# Varying an antibody Fv against a Xenorhabdus bacteriophage protein

The target, a bacteriophage protein from Xenorhabdus: MINERLIFTETELSEFNDLMINSFLAQKLNLPLSGNARIWFAGEVDVQLKDGTKFDFNDPNIALPLIVKNKINIDHRESIKVGALASLSGFQHISAVDKAPVRAAMKVLLMMDRIEL

The starting Fv, with heavy (HC) and light (LC) chains each numbered sequentially: VH: DVQLQESGPSLVKPSQTLSLTCSVTGDSITSHAWSWIRKFPGNRLEYMGYVLTDRYSDYNPSLKSRISITRDTSKNQYYLDLNSVTTEDTATYYCANQEGQYWGQGTLVTVSA VL: DIVLTQSPATLSVTPGNSVSLSCRASQSVGSHLHWYQQKSHESPRLLIKAASTLMSGIPSRFSGSGSGTDFTLSINSVETEDFGMYFCQQTDSDVMTFGGGTKLEIK

Predicted starting complex, target first:
Amino acid sequence: MINERLIFTETELSEFNDLMINSFLAQKLNLPLSGNARIWFAGEVDVQLKDGTKFDFNDPNIALPLIVKNKINIDHRESIKVGALASLSGFQHISAVDKAPVRAAMKVLLMMDRIEL
Amino acid sequence: DVQLQESGPSLVKPSQTLSLTCSVTGDSITSHAWSWIRKFPGNRLEYMGYVLTDRYSDYNPSLKSRISITRDTSKNQYYLDLNSVTTEDTATYYCANQEGQYWGQGTLVTVSA
Amino acid sequence: DIVLTQSPATLSVTPGNSVSLSCRASQSVGSHLHWYQQKSHESPRLLIKAASTLMSGIPSRFSGSGSGTDFTLSINSVETEDFGMYFCQQTDSDVMTFGGGTKLEIK
Repeated sequence: MINERLIFTETELSEFNDLMINSFLAQKLNLPLSGNARIWFAGEVDVQLKDGTKFDFNDPNIALPLIVKNKINIDHRESIKVGALASLSGFQHISAVDKAPVRAAMKVLLMMDRIEL
Repeated sequence: DVQLQESGPSLVKPSQTLSLTCSVTGDSITSHAWSWIRKFPGNRLEYMGYVLTDRYSDYNPSLKSRISITRDTSKNQYYLDLNSVTTEDTATYYCANQEGQYWGQGTLVTVSA
Repeated sequence: DIVLTQSPATLSVTPGNSVSLSCRASQSVGSHLHWYQQKSHESPRLLIKAASTLMSGIPSRFSGSGSGTDFTLSINSVETEDFGMYFCQQTDSDVMTFGGGTKLEIK
């Protein structure tokens, strides 16, 4: 199922902090979120599932399966001035740059029509 | 300190569009999602909706196709447009960040022939 | 929509006494319930977020409790500055709603 409201442009994603990225990833994965996932209390509330566990892409146990399952390339070549370039395999145009390589990959996931866990 | 200020007309005629501006100072408008809330006579509060990005807004279904909430990052402002108003839209209108931490002073809008 | 029912509608109290205000939700909202104060001619002020978390700058005489459907705002030793309207808000559902309010007034 494609939810166009959960597909973002690179420009939109440049405004997102990690909480927003986690929130929209969890929504895009249709995870059982506690509360309205679109409510953000800056600095106070992590993205939490109904069972009380946190959803945080800064945890490699969450991020790595997403990157591998969705075939996200991470490119650290010298020509990339800021961190790394992430891109969807076979769709080089769906890409993001970020100084945090994993966050670049998460941004690509938010640009895709659908993602899998 | 983050400060919000509503501006716009205090009187609107039935069938017209109510248009309000919220000016934000002390933070970038990209730092929060930004809401409109209204308070009817009799102290009933209604959450109208919010804007998060230039393309991502969400609205109370009761206001459906007659509401639009948009922003302009270059002016650090966001806006309410409520179409086809009736006297039942008479209320004090507040802008606030989505978390309810910062609020404007409120502006009374009267809808009257 | 989740209906929030606040009681009592009006509560008259002598300063120095303690009070409790009730908010009941028509279905569970977990801990996603927040309390606001609105004094005459002022904007709402967030007192308590997520049922029980006191916001910075709010006096410790305010506290919140509850989860699911039954929530309470408590004010120990009411002060004259506390009179006004109190609203609960749920943010559990996509349609966020407010309660009808409780007016706290001087006896």

Every structure and binding outcome here is a prediction from a modelled interface, not a measurement.

## Variant 1

Problem: What does LC G30E/D94W do to the starting design?

Solution: Predicted binding is improved, making this the running best. LC Gly30 has no steady contact, whereas Glu30 hydrogen-bonds to target Ser34 and forms a salt bridge with target Lys50. LC Trp94 rests against target Arg38, replacing the aspartate's salt bridge. Neither change can be credited alone.

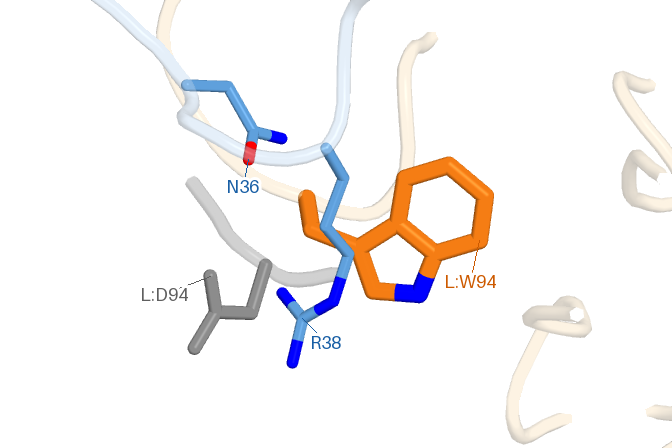
LC D94W beside target Asn36 and Arg38, with the old side chain gray, the new one orange and target residues blue. Each close-up shows one of several predicted models, with close polar atoms joined by dashes; some don't hold up in repeat predictions, and the text doesn't count them.

## Variant 2

Problem: How does HC R55H/E99V compare with the running best?

Solution: Predicted affinity is lower, so both changes are dropped. HC His55 still touches target Glu12 but lacks arginine's salt bridge to it and hydrogen bond to the target Ile7 backbone. HC Val99 meets target Phe41 as glutamate does, which suggests, without proving, that position 55 is responsible.

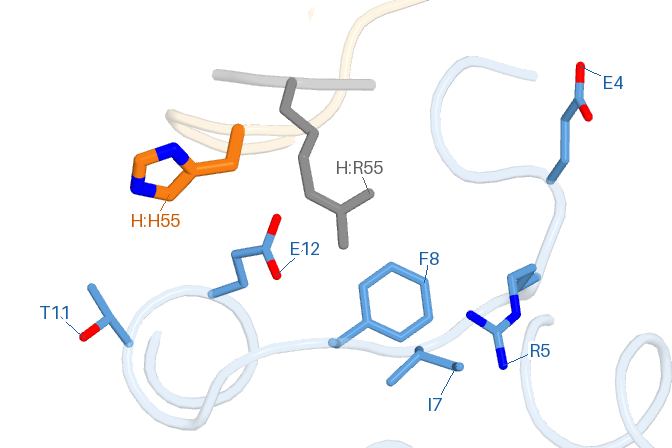
HC R55H near target Ile7, Phe8 and Glu12.

## Variant 3

Problem: What follows from HC E99S / LC D92Y?

Solution: The pair is expected to help and is carried forward. LC Tyr92 keeps the backbone hydrogen bond with target Asn36, while adding contact with target Gly35 and a hydrogen bond to target Lys50. HC Ser99 stays against target Phe41. Tyrosine's reach may matter, but the changes are not separated.

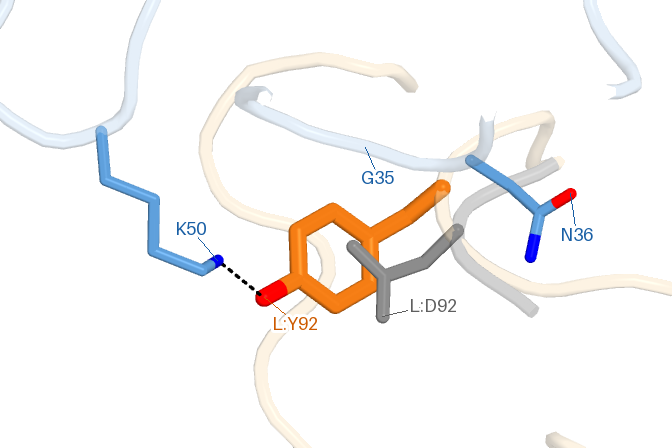
LC D92Y with target Gly35, Asn36 and Lys50.

## Variant 4

Problem: What happens when HC D58N turns an acid into an amide?

Solution: Predicted binding is reduced, and HC Asp58 stays. Aspartate forms a salt bridge with target Arg38, which neutral asparagine only grazes. Charge pairing probably matters here, since a hydrogen bond gained between HC Thr53 and target Glu12 does not compensate.

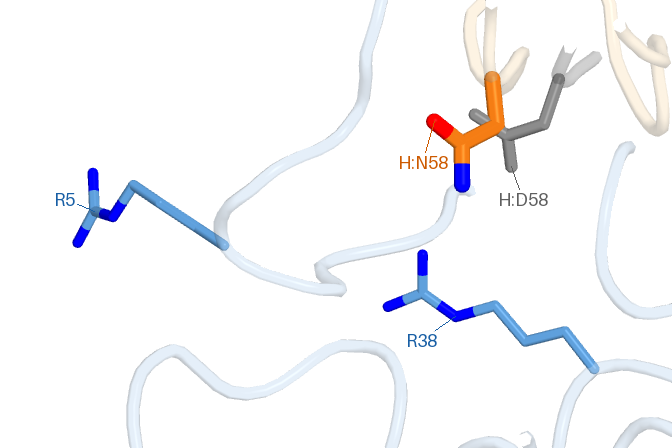
HC D58N near target Arg5 and Arg38.

## Variant 5

Problem: How do the aromatic rings of HC T53F/D58Y fare?

Solution: This variant is far less likely to bind, by the model, and is discarded. In the running best, HC Thr53 brushes target Phe16 and Met20, and HC Asp58 pairs with target Arg38. The variant cannot be placed reliably, so crowding and lost charge pairing remain guesses.

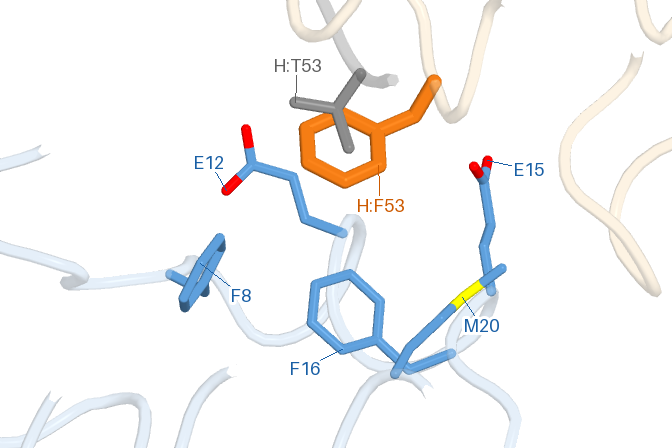
HC T53F among target Glu12, Phe16 and Met20.

## Variant 6

Problem: What about lengthening the acid with HC D58E?

Solution: Predicted affinity is higher, and the change is kept. Like aspartate, HC Glu58 forms a salt bridge with target Arg38. Nearby, HC Leu52 gains contact with target Phe16 and HC Thr53 hydrogen-bonds to target Glu12, although HC Arg55 loses hydrogen bonds to the target backbone. The longer acid may let the loop settle differently while preserving the charge pair.

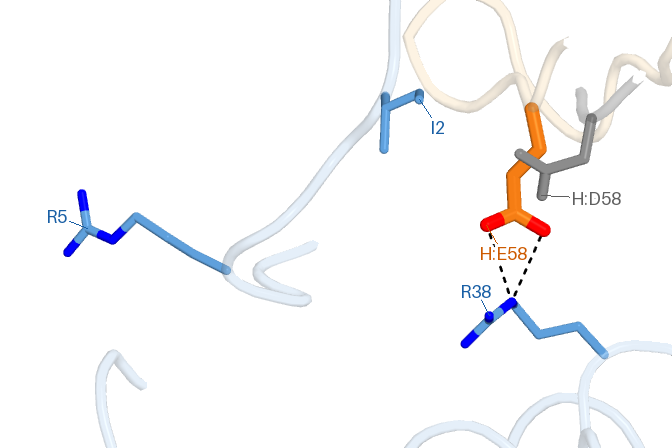
HC D58E beside target Ile2, Arg5 and Arg38.

## Variant 7

Problem: What does the framework change LC K49L do?

Solution: It is expected to hurt greatly and is rejected. LC Lys49 lies against target Phe41 and forms a salt bridge with target Glu44. Leucine touches target Phe41 and Gly43 but cannot pair with the acid, so this site seems to need charge as well as a hydrocarbon chain.

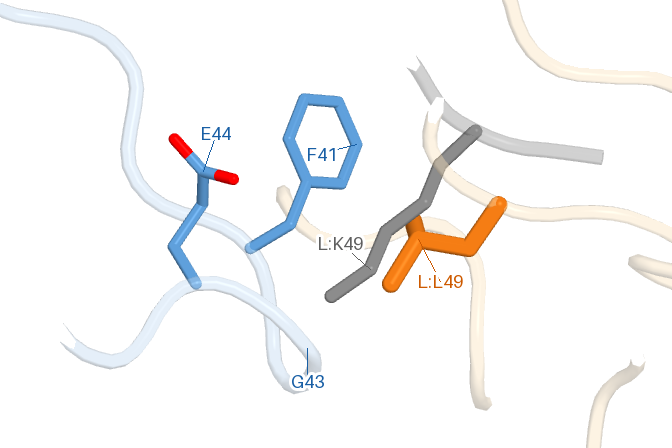
LC K49L with target Phe41, Gly43 and Glu44.

## Variant 8

Problem: How does HC A33M, in the first heavy-chain loop, fare?

Solution: Predicted binding is sharply reduced, so HC Ala33 remains. Both side chains touch target Trp40, but with methionine, HC Tyr50 and Leu52 lose that ring, and HC Gln98 loses its hydrogen bond to the target Arg38 backbone. The extra bulk probably disrupts a snug fit.

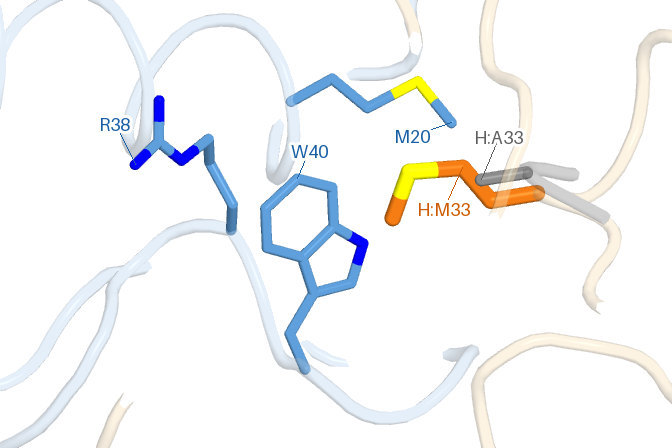
HC A33M near target Met20, Arg38 and Trp40.

## Variant 9

Problem: What comes of trading a ring for a branched chain in LC Y92I?

Solution: Predicted affinity is much lower, and LC Tyr92 stays. Isoleucine only skims target Gly35 and Asn36, without tyrosine's hydrogen bonds to target Lys50 and the Asn36 backbone. Since aspartate also makes that backbone bond, branching close to the main chain may be what disturbs it.

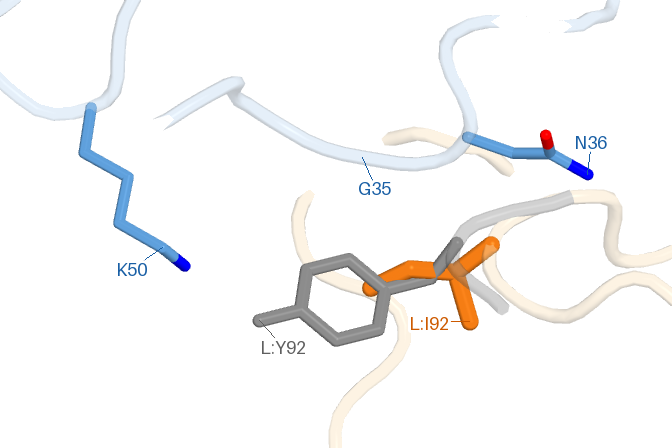
LC Y92I beside target Gly35, Asn36 and Lys50.

## Variant 10

Problem: What is the effect of HC S31W?

Solution: The model makes binding far less likely, so the change is dropped. HC Ser31 sits in the first heavy-chain loop, just brushing target Met20. Tryptophan may be too large, but there is no trustworthy structure to confirm that.

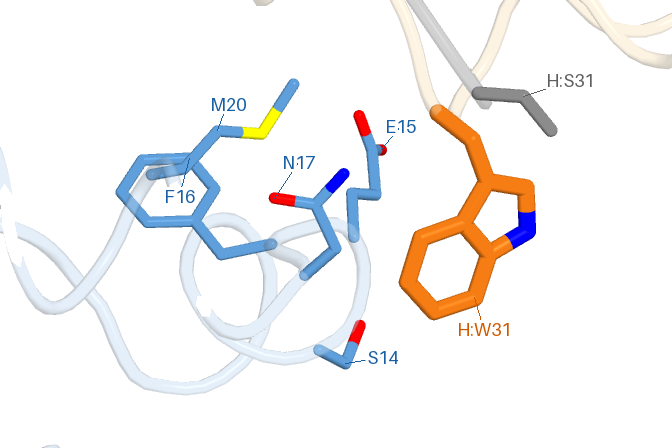
HC S31W near target Glu15, Phe16 and Met20.

## Variant 11

Problem: Where does HC Y59L, in the second heavy-chain loop, leave the design?

Solution: Predicted binding is improved, giving a new running best. Neither tyrosine nor leucine steadily touches the target. HC Arg55 regains its hydrogen bond to the target Ile7 backbone, hinting at an indirect effect, but direct contacts do not explain the result.

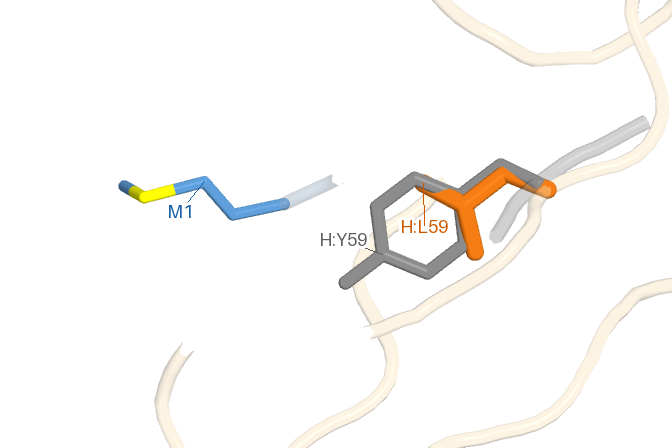
HC Y59L with target Met1.

## Variant 12

Problem: What happens when HC S57A/Q98G trims both side chains?

Solution: Predicted affinity is far lower, and neither change is kept. HC Ser57 hydrogen-bonds to target Met1, while HC Gln98 lies against target Ile39 and Trp40 and hydrogen-bonds to the target backbone at Arg38 and Trp40. Losing these contacts is a plausible cause, but the variant's placement is uncertain and neither change is isolated.

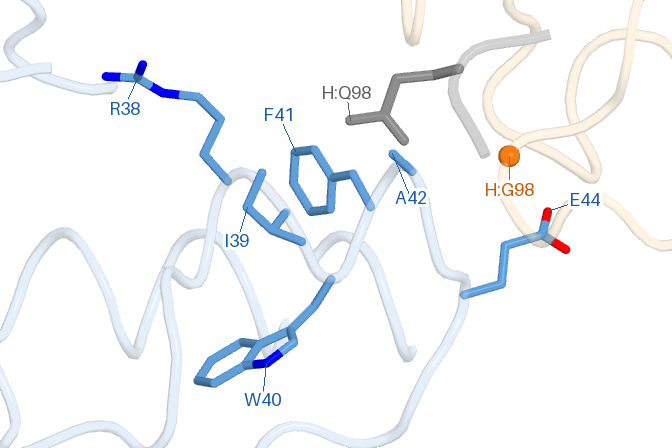
HC Q98G beside target Arg38, Ile39 and Trp40.

## Variant 13

Problem: How does HC Y56K / LC H32I compare?

Solution: The pair is expected to hurt badly and is set aside. HC Lys56 gains a salt bridge with target Glu12 but gives up tyrosine's contact with target Phe24 and hydrogen bond to target Arg38. LC Ile32 touches target Gly35, losing histidine's hydrogen bonds to target Ser34. The binder also shifts, so blame is hard to assign.

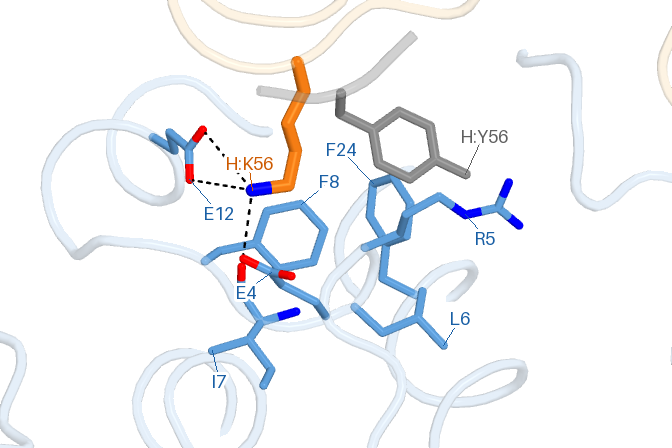
HC Y56K among target Phe8, Glu12 and Phe24.

## Variant 14

Problem: What does HC Y50H / LC T91N bring?

Solution: Predicted binding is greatly reduced, and the running best stands. HC His50 loses tyrosine's contact with target Trp40, and LC Asn91 loses threonine's with target Ile39. The binder moves on the target, perhaps because these more polar residues cover the hydrophobic patch poorly.

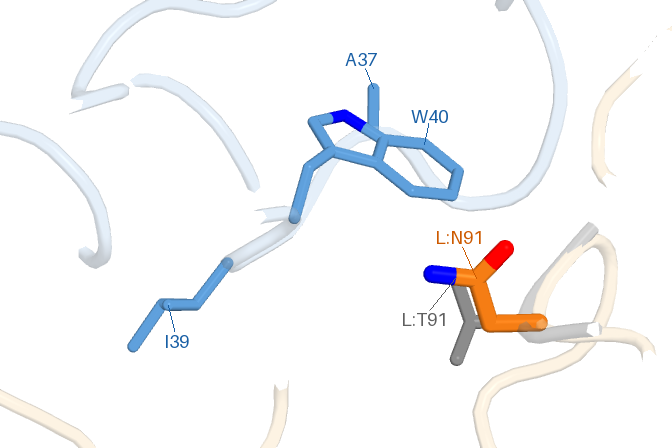
LC T91N near target Ala37, Ile39 and Trp40.

## Variant 15

Problem: What does HC Y56T do on its own?

Solution: Predicted affinity is much lower, so HC Tyr56 stays. Threonine still touches target Asn3 and Phe8, even hydrogen-bonding to Asn3, but misses target Phe24 and Arg38. Lysine misses them too, suggesting that tyrosine's ring and hydroxyl suit this site.

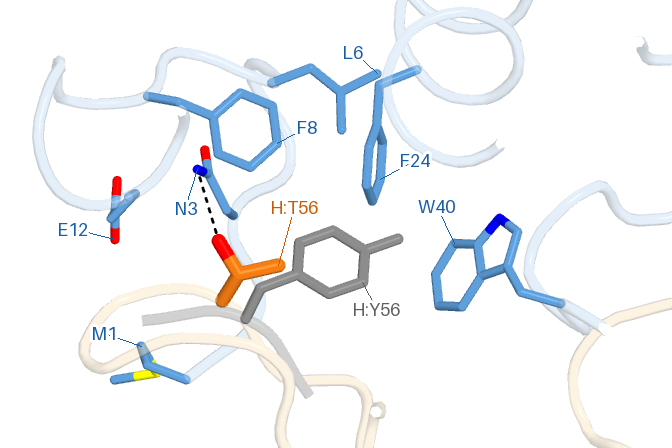
HC Y56T with target Asn3, Phe8 and Phe24.

## The design and its lessons

The overall best is variant 11, carrying HC D58E/Y59L/E99S and LC G30E/D92Y/D94W. Its predicted affinity is far higher than the starting design's, and its interface is modelled with confidence.

Its sequence: VH: DVQLQESGPSLVKPSQTLSLTCSVTGDSITSHAWSWIRKFPGNRLEYMGYVLTDRYSELNPSLKSRISITRDTSKNQYYLDLNSVTTEDTATYYCANQSGQYWGQGTLVTVSA VL: DIVLTQSPATLSVTPGNSVSLSCRASQSVESHLHWYQQKSHESPRLLIKAASTLMSGIPSRFSGSGSGTDFTLSINSVETEDFGMYFCQQTYSWVMTFGGGTKLEIK

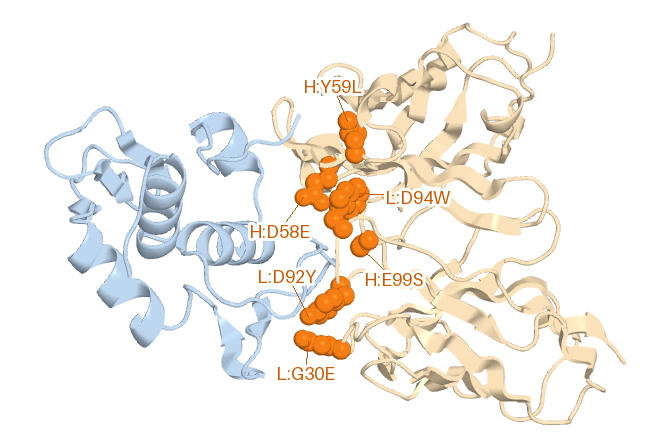
The whole final complex, with the target pale blue, the binder pale orange and side chains that differ from the start as orange spheres.

The predictions favor a close fit around target Ile39, Trp40 and Phe41, supplied by small HC Ala33, aromatic HC Tyr50, hydrogen-bonding HC Gln98 and LC Thr91. They also favor tyrosine at HC 56, reaching target Phe8 and Phe24, and at LC 92, spanning target Gly35 and Lys50.

Around this core, they favor complementary charges: an acid at HC 58, preferably glutamate, for target Arg38, and lysine at LC 49 for target Glu44. Paired changes lend weaker support to HC Arg55 for target Glu12, LC Glu30 for target Lys50, and LC His32 as a hydrogen-bond partner for target Ser34. The predictions argue against adding bulk at HC 31 or 33, removing the charge at HC 58 or LC 49, and replacing the tyrosine at HC 56 or LC 92 with a smaller branched side chain.